# A nanobody against the anaerobic benzoate catabolism transcriptional regulator

The target is the bacterial anaerobic benzoate catabolism transcriptional regulator.

Target sequence: MSIESKSILDIFARNVKKRRNELGISQEKLAELSGLHRTYIGMIERSEKNITLLNIQKISKALNVEISTLLKEE

Starting nanobody, numbered sequentially along the chain: QLQLVESGGGLVQAGGSMRLSCAASGSVSTYFMGWHRQAPGKQRELVAAIVGGKTAYDDSVKGRFTISRDNTKNTVYLQMNSLKVEDTAVYYCARTDTTGSKVSKYWGQGTQVTVSS

This is the structural model for those sequences.
Amino acid sequence: MSIESKSILDIFARNVKKRRNELGISQEKLAELSGLHRTYIGMIERSEKNITLLNIQKISKALNVEISTLLKEE
Amino acid sequence: QLQLVESGGGLVQAGGSMRLSCAASGSVSTYFMGWHRQAPGKQRELVAAIVGGKTAYDDSVKGRFTISRDNTKNTVYLQMNSLKVEDTAVYYCARTDTTGSKVSKYWGQGTQVTVSS
Repeated sequence: MSIESKSILDIFARNVKKRRNELGISQEKLAELSGLHRTYIGMIERSEKNITLLNIQKISKALNVEISTLLKEE
Repeated sequence: QLQLVESGGGLVQAGGSMRLSCAASGSVSTYFMGWHRQAPGKQRELVAAIVGGKTAYDDSVKGRFTISRDNTKNTVYLQMNSLKVEDTAVYYCARTDTTGSKVSKYWGQGTQVTVSS
């Protein structure tokens, strides 16, 4: 895994966790709202999975936030 | 400013059904909408959520409660079936605005649901 790939996965993981906590929902509820498995959400939040673009879209819709916001370093 | 008003609460026997309504002064169609409840001495907890045609529920209410919305009436519903004494709480409607850099949350005043044995 390249440093560049790991860095973007970390940015996405942090933003997903931040927005999920702001909504007050568990990883299980985010999985339900996105149509993804809870284990997959857990792996994403630990930067353990090279997520596909289509799954990024599912998560952004579930969090009701633009994809760009989830990929932006803050 | 967005106003959310819950109604439909009251006293019901265990095993009964009740439908809560949340009338919004603005749109509910594109937002994260949720029902929360707060039992005496407990923290407020998310019971059900709806966004983008998807729903999620707390494990304690799955199969018994259904969240829905009517976007033309700016109203969110919670259909509660097979009610248990443990469902006794004040129920709150919430809209969470998650677009942009800030998250804003709007709460209703709540409606009391009391389930008697």

All structures and outcomes here are computed rather than measured, and real binding may differ.

## The CDR2 and CDR3 contacts

Problem 1. The starting binder is the first template, meaning the best design so far. In its CDR2, V51 rests against target L33, A62 and N64, and A56 against target K29, E32 and L33. How would affinity compare after V51I+A56S?

Solution. Predicted affinity is far lower, so the template stays. No reliable bound arrangement emerges. Extra bulk at 51 or polarity at 56 may disturb the fit around target L33, but the trial cannot separate them.

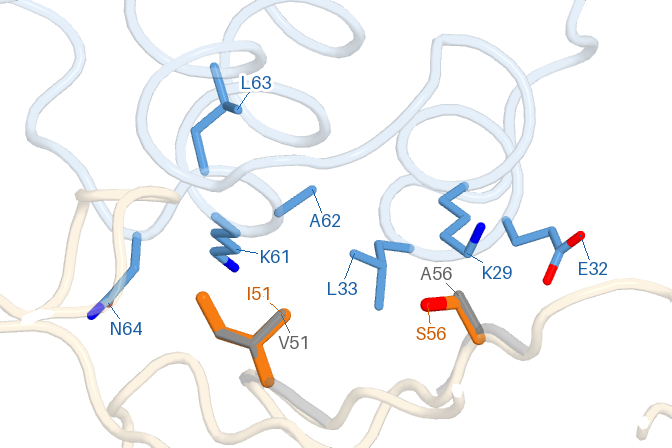
V51I+A56S laid onto the template's pose near target K29, E32, L33 and A62, with old side chains gray, new ones orange and target residues blue. Dashes in these pictures mark polar contacts in a single prediction; the text goes by what most predictions agree on, which may be fewer bonds.

Problem 2. Binder S101, in CDR3, only grazes target R19. If S101Y is made, does binding suffer?

Solution. Yes, binding is predicted to suffer, and the edit is dropped. The tyrosine reaches target K72, but that contact may not repay the cost of accommodating a large ring in the loop.

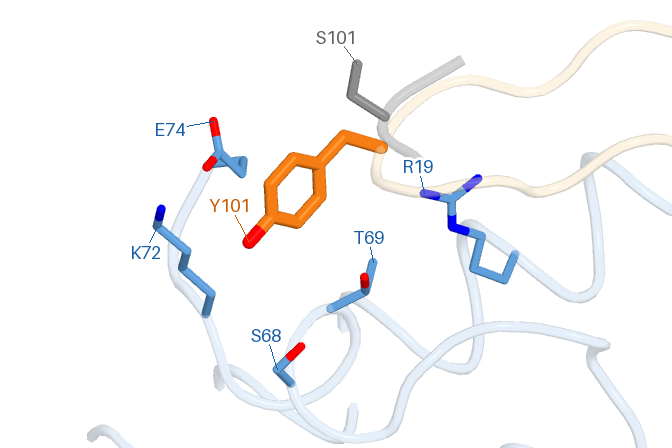
S101Y with target R19, T69 and K72.

Problem 3. In CDR3, binder T98 lies against target L23 and N64 and hydrogen-bonds to the backbone of target L63 and N64, while its own backbone bonds to target R19. Does T98L reduce binding?

Solution. No, it increases predicted binding, and T98L enters the template. Leucine packs against target R19, L23 and V65. The threonine's hydrogen bonds disappear, as do the contacts of binder T30 and V51 with target N64 and of binder Y57 with target E32. Covering this nonpolar patch probably outweighs those losses.

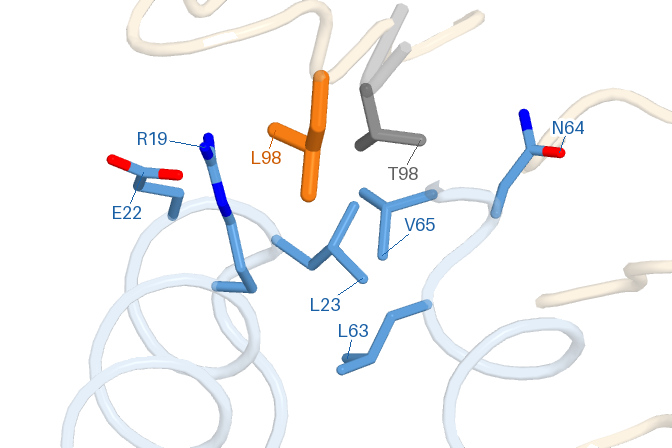
T98L with target R19, L23, N64 and V65.

## Around target L23

Problem 4. Binder F32, in CDR1, covers target L23, I25 and L33, while binder V51 meets target L33 and A62. What does F32L+V51I do to the bound state?

Solution. The modelled bound state is greatly destabilised, and neither edit is kept. The binder cannot be placed with confidence. V51I now features in two poor variants, although losing the broad aromatic ring could equally explain this one.

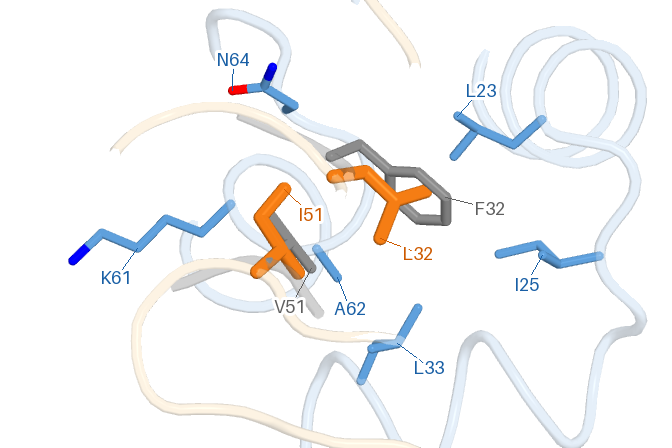
F32L+V51I with target L23, I25, L33 and A62.

Problem 5. Binder F32 sits on that same hydrophobic trio, and binder T55, in CDR2, brushes target E32 and L33. Should F32Y+T55L boost binding?

Solution. No, expect a steep decline; the template stands. There is no dependable pose to inspect. A tyrosine hydroxyl may be unwelcome among nonpolar side chains, but T55L could also be responsible.

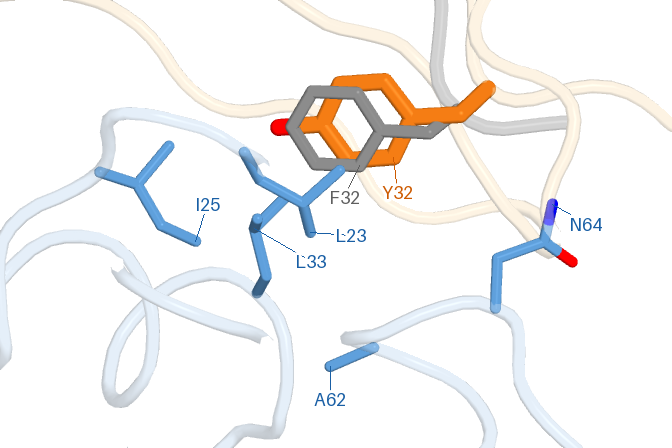
F32Y with target L23, I25 and L33.

Problem 6. Binder T96, in CDR3, touches target L23. Is T96F harmful or helpful?

Solution. Harmful, according to the prediction, so it is set aside. The ring still meets target L23. Binder L46 gains contact with target I25, binder D59 forms a salt bridge with target K29, and binder K105 bonds to the backbone of target E22. Binder F32, however, loses target I25. The bulkier residue may shift the binder into a poorer overall fit.

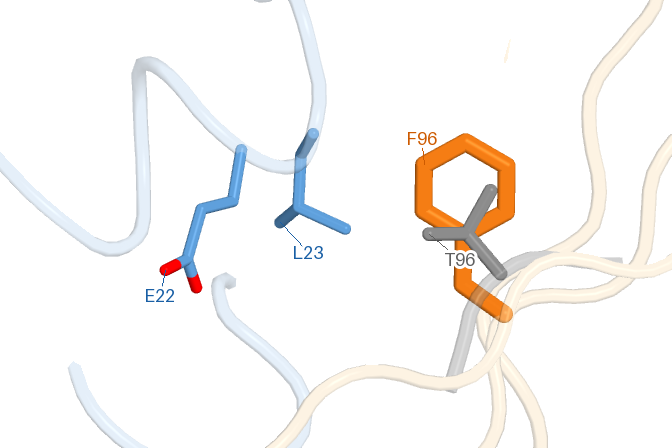
T96F with target E22 and L23.

Problem 7. Binder L98 spans target R19, L23 and V65. Imagine a version differing only by L98V: how does its affinity compare?

Solution. Its computed affinity is lower, and leucine stays. Valine keeps target R19 and V65 but loses L23, suggesting that this position needs reach as well as hydrophobicity.

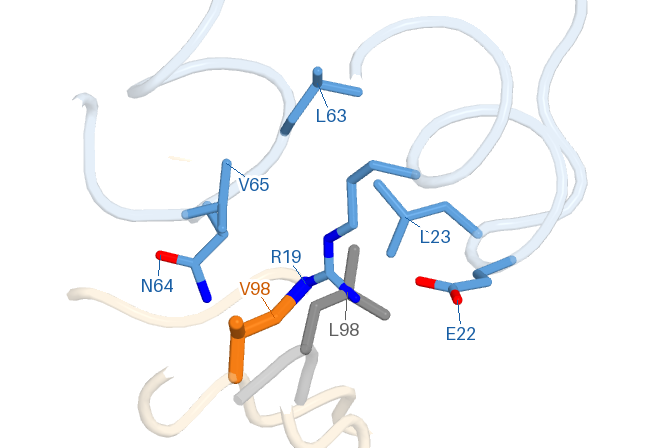
L98V with target R19, L23 and V65.

Problem 8. Binder L98 fills that patch, whereas binder S104, further along CDR3, has no consistent target partner. Would binding suffer with L98G+S104P?

Solution. Yes, it is expected to suffer badly, and both edits are discarded. No convincing complex forms. Glycine removes the packing side chain and proline restricts the backbone, so either might unsettle the loop.

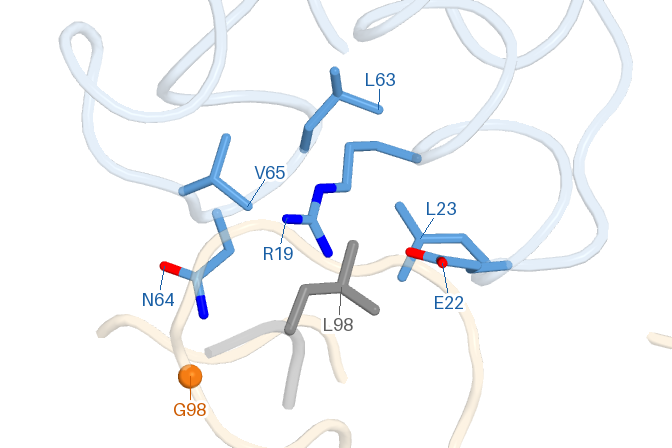
L98G laid onto the template's pose beside target R19, L23 and V65.

Problem 9. In the binder's CDR1, T30 skims target N64 and F32 covers target L23, I25 and L33. Does T30V+F32N reduce binding?

Solution. Yes, predicted binding falls sharply, leaving the template unchanged. The binder's placement becomes uncertain. A small polar asparagine seems a poor substitute for a ring on this greasy surface, though its effect is not isolated.

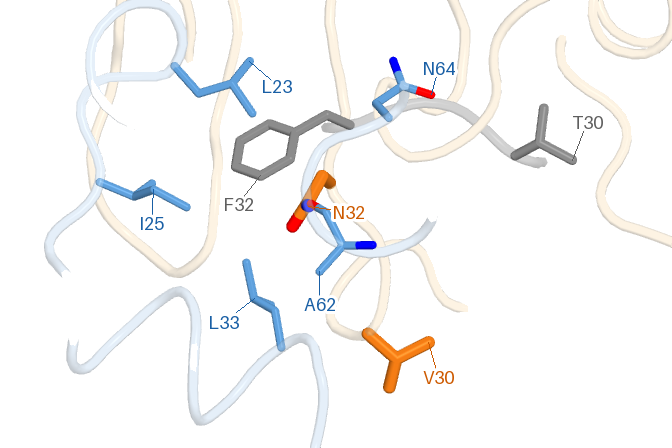
T30V+F32N with target L23, I25, L33 and N64.

## The borders of the hydrophobic patch

Problem 10. Binder V103, in CDR3, leans on target E22. How does V103L affect the bound state?

Solution. The computed bound state is strongly destabilised, so valine remains. Although longer, leucine hardly reaches target E22. Binder F32 also loses target I25, and binder L98 loses target R19. Valine's compact, branched shape may help seat the loop.

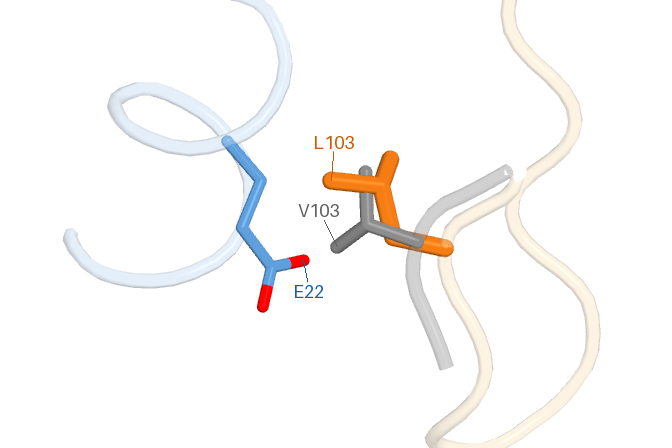
V103L with target E22.

Problem 11. Binder V51 nestles against target L33 and A62. Is a boost likely from V51N?

Solution. No, a large decline is predicted, and the edit is rejected. Asparagine hydrogen-bonds to the backbone of target K61 and A62. Binder K54 gains target S34 and binder D58 forms a salt bridge with target K29, while binder F32 loses target I25. The added polar bonds apparently cannot replace valine's nonpolar packing.

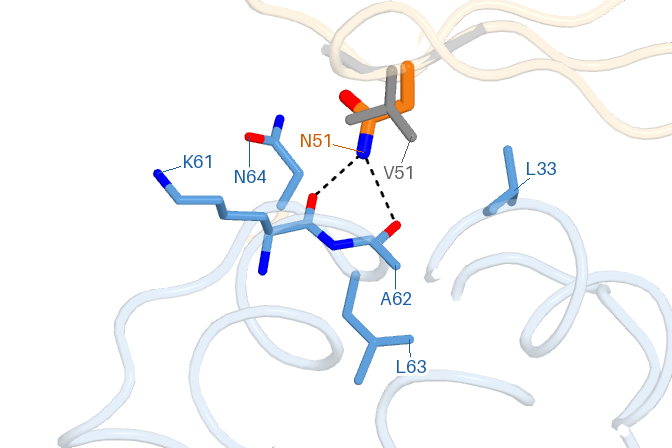
V51N with target L33, K61 and A62.

Problem 12. Binder T30 makes only glancing contact with target N64. Does T30V alone help or harm?

Solution. It appears very harmful in the model and is not kept. No trustworthy pose results, and so slight a contact does not explain why. Valine resembles threonine in shape, so polarity may matter here. The decline with T30V+F32N therefore cannot be pinned on F32N.

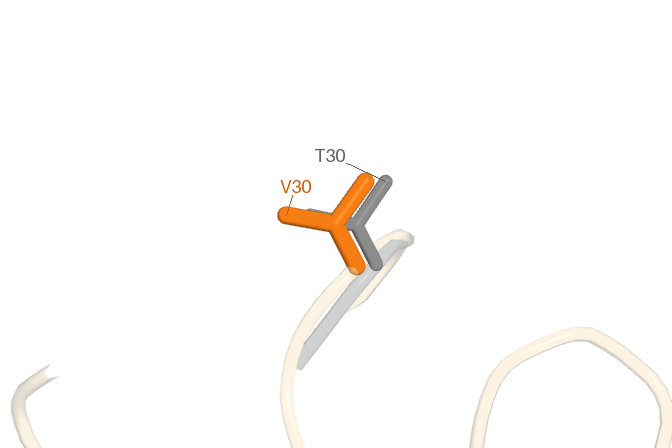
T30V laid onto the template's pose, with no target residue close enough to draw.

Problem 13. Binder D58, in CDR2, is just within reach of target K29. How would affinity compare with D58Y?

Solution. Predicted affinity is lower, so aspartate stays. Tyrosine likewise only brushes target K29, and binder V51 regains target N64. Removing a negative charge near the lysine is a plausible cost.

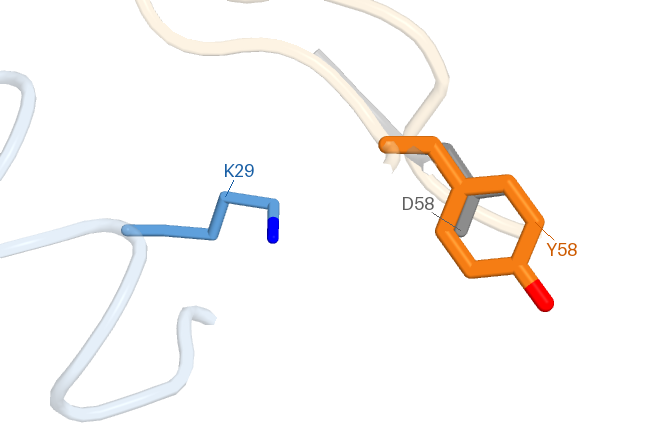
D58Y with target K29.

## The loops facing target R19 and N64

Problem 14. The backbone of binder G100, in CDR3, hydrogen-bonds to target R19. If G100A is made, does binding suffer?

Solution. No, modelled binding improves, and G100A joins T98L in the template. Alanine lightly touches target R19 and T69, while the backbone of binder T99 now bonds to target R19. Binder Y57 recovers its backbone bond to target E32, though binder F32 loses target I25. Being less flexible than glycine, alanine may steady a useful loop shape.

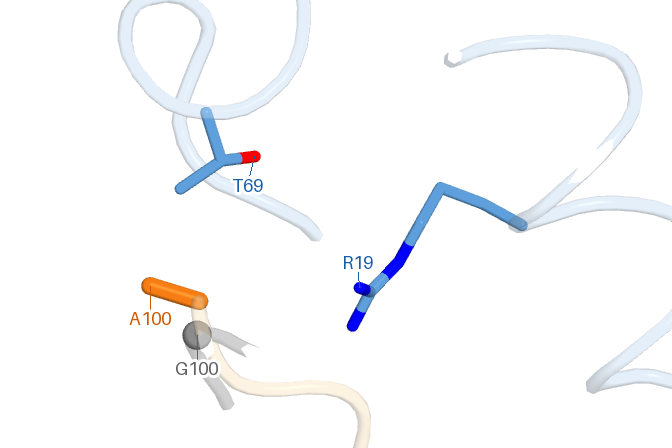
G100A with target R19 and T69.

Problem 15. In this template, binder L98 still contacts target R19, L23 and V65. Does L98P reduce binding?

Solution. Yes, it greatly reduces predicted binding and is dropped. Proline meets only target N64. Binder Y57 loses its bond to target E32, while binder F32, D59 and V103 gain contacts with target N64, K29 and R19, respectively. These probably cannot compensate for vacating the nonpolar patch.

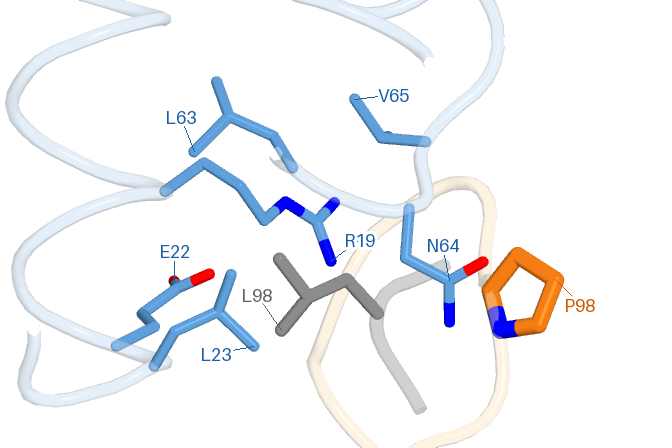
L98P with target R19, L23, N64 and V65.

Problem 16. Binder T30 lies at the fringe of target N64, and binder S104 has no lasting target contact. What is the impact of T30D+S104K on the bound state?

Solution. The bound state is predicted to be stabilised, and both edits enter the template. Binder D30 bonds through its backbone to target N64, and binder K102 gains a backbone bond to target R19. Binder K104 has no steady partner. Either edit might adjust loop shape or electrostatics, so neither gets sole credit.

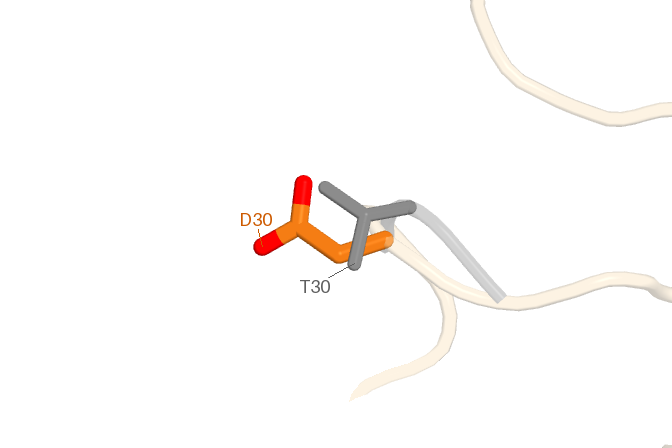
T30D, with no target residue near enough to draw.

Problem 17. Binder T96 still rests on target L23. Should T96F boost binding in the updated template?

Solution. No, expect a large decline; threonine stays. Phenylalanine keeps target L23, but binder L98 and K102 both lose their contacts with target R19. As before, the ring seems to displace other parts of the binder.

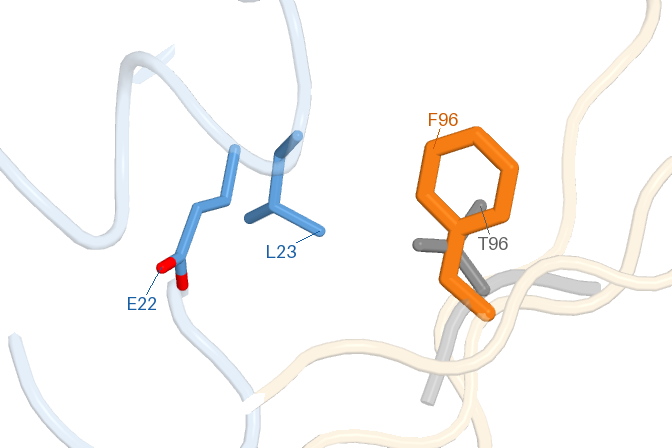
T96F beside target E22 and L23.

Problem 18. With D30 and K104 in the binder, its L98 continues to bridge target R19, L23 and V65. Is L98P harmful or helpful here?

Solution. Very harmful, the prediction suggests, and the template holds. Proline again contacts only target N64. Binder F32 gains target N64 as binder V51 loses it, and binder V103 picks up target R19 and L23. Binder A100 and K102 lose their backbone bonds to target R19, so proline probably distorts the loop as well as removing packing.

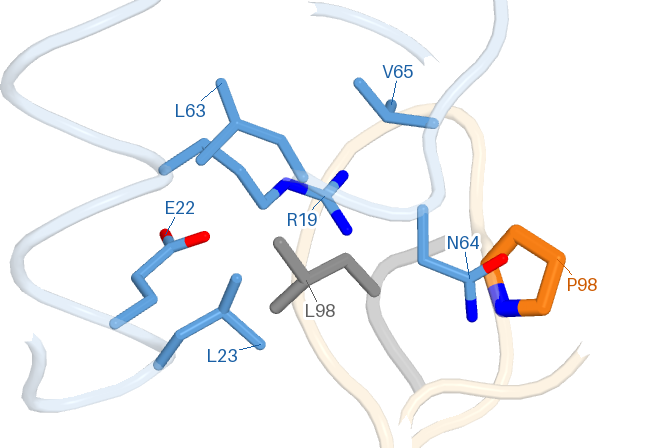
L98P beside target R19, L23, N64 and V65.

## The whole interface

The best design carries T30D+T98L+G100A+S104K. It is predicted to bind far better than the start, with moderate confidence in the modelled interface.

Final sequence: QLQLVESGGGLVQAGGSMRLSCAASGSVSDYFMGWHRQAPGKQRELVAAIVGGKTAYDDSVKGRFTISRDNTKNTVYLQMNSLKVEDTAVYYCARTDLTASKVKKYWGQGTQVTVSS

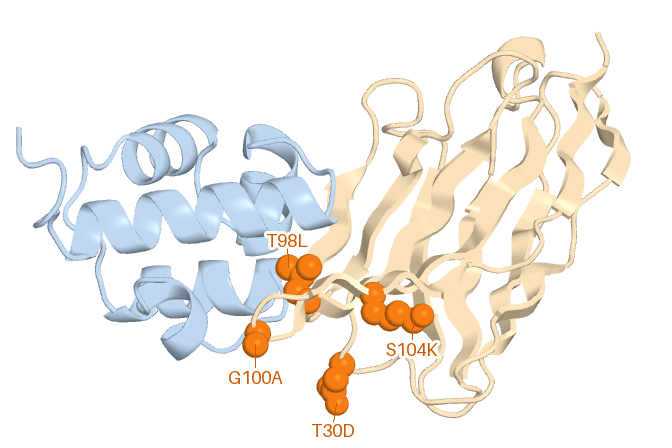
The final complex, with the target pale blue, the binder pale orange and side chains that differ from the start as orange spheres.

The predictions favor a binder that covers target L23, L33, A62 and V65 with closely fitted nonpolar groups. Binder position 98 does best with leucine, ahead of threonine, valine and proline, and position 51 prefers valine to asparagine. Binder F32 and A56 complete this surface. An aromatic ring and a small side chain are the safer choices there, although neither was edited alone.

Around that core, the predictions favor compact binder residues at T96 and V103, alanine at 100, and a CDR3 backbone that bonds to target R19 through positions 99, 100 and 102. They also favor a polar residue at binder position 30, with aspartate supported only alongside K104, and aspartate over tyrosine at 58. Binder K62 forms salt bridges with target E28 and E32, though their value is untested.

The predictions argue against extra bulk at binder positions 96, 101 and 103, valine at 30, and giving up well-fitted nonpolar packing for added hydrogen bonds.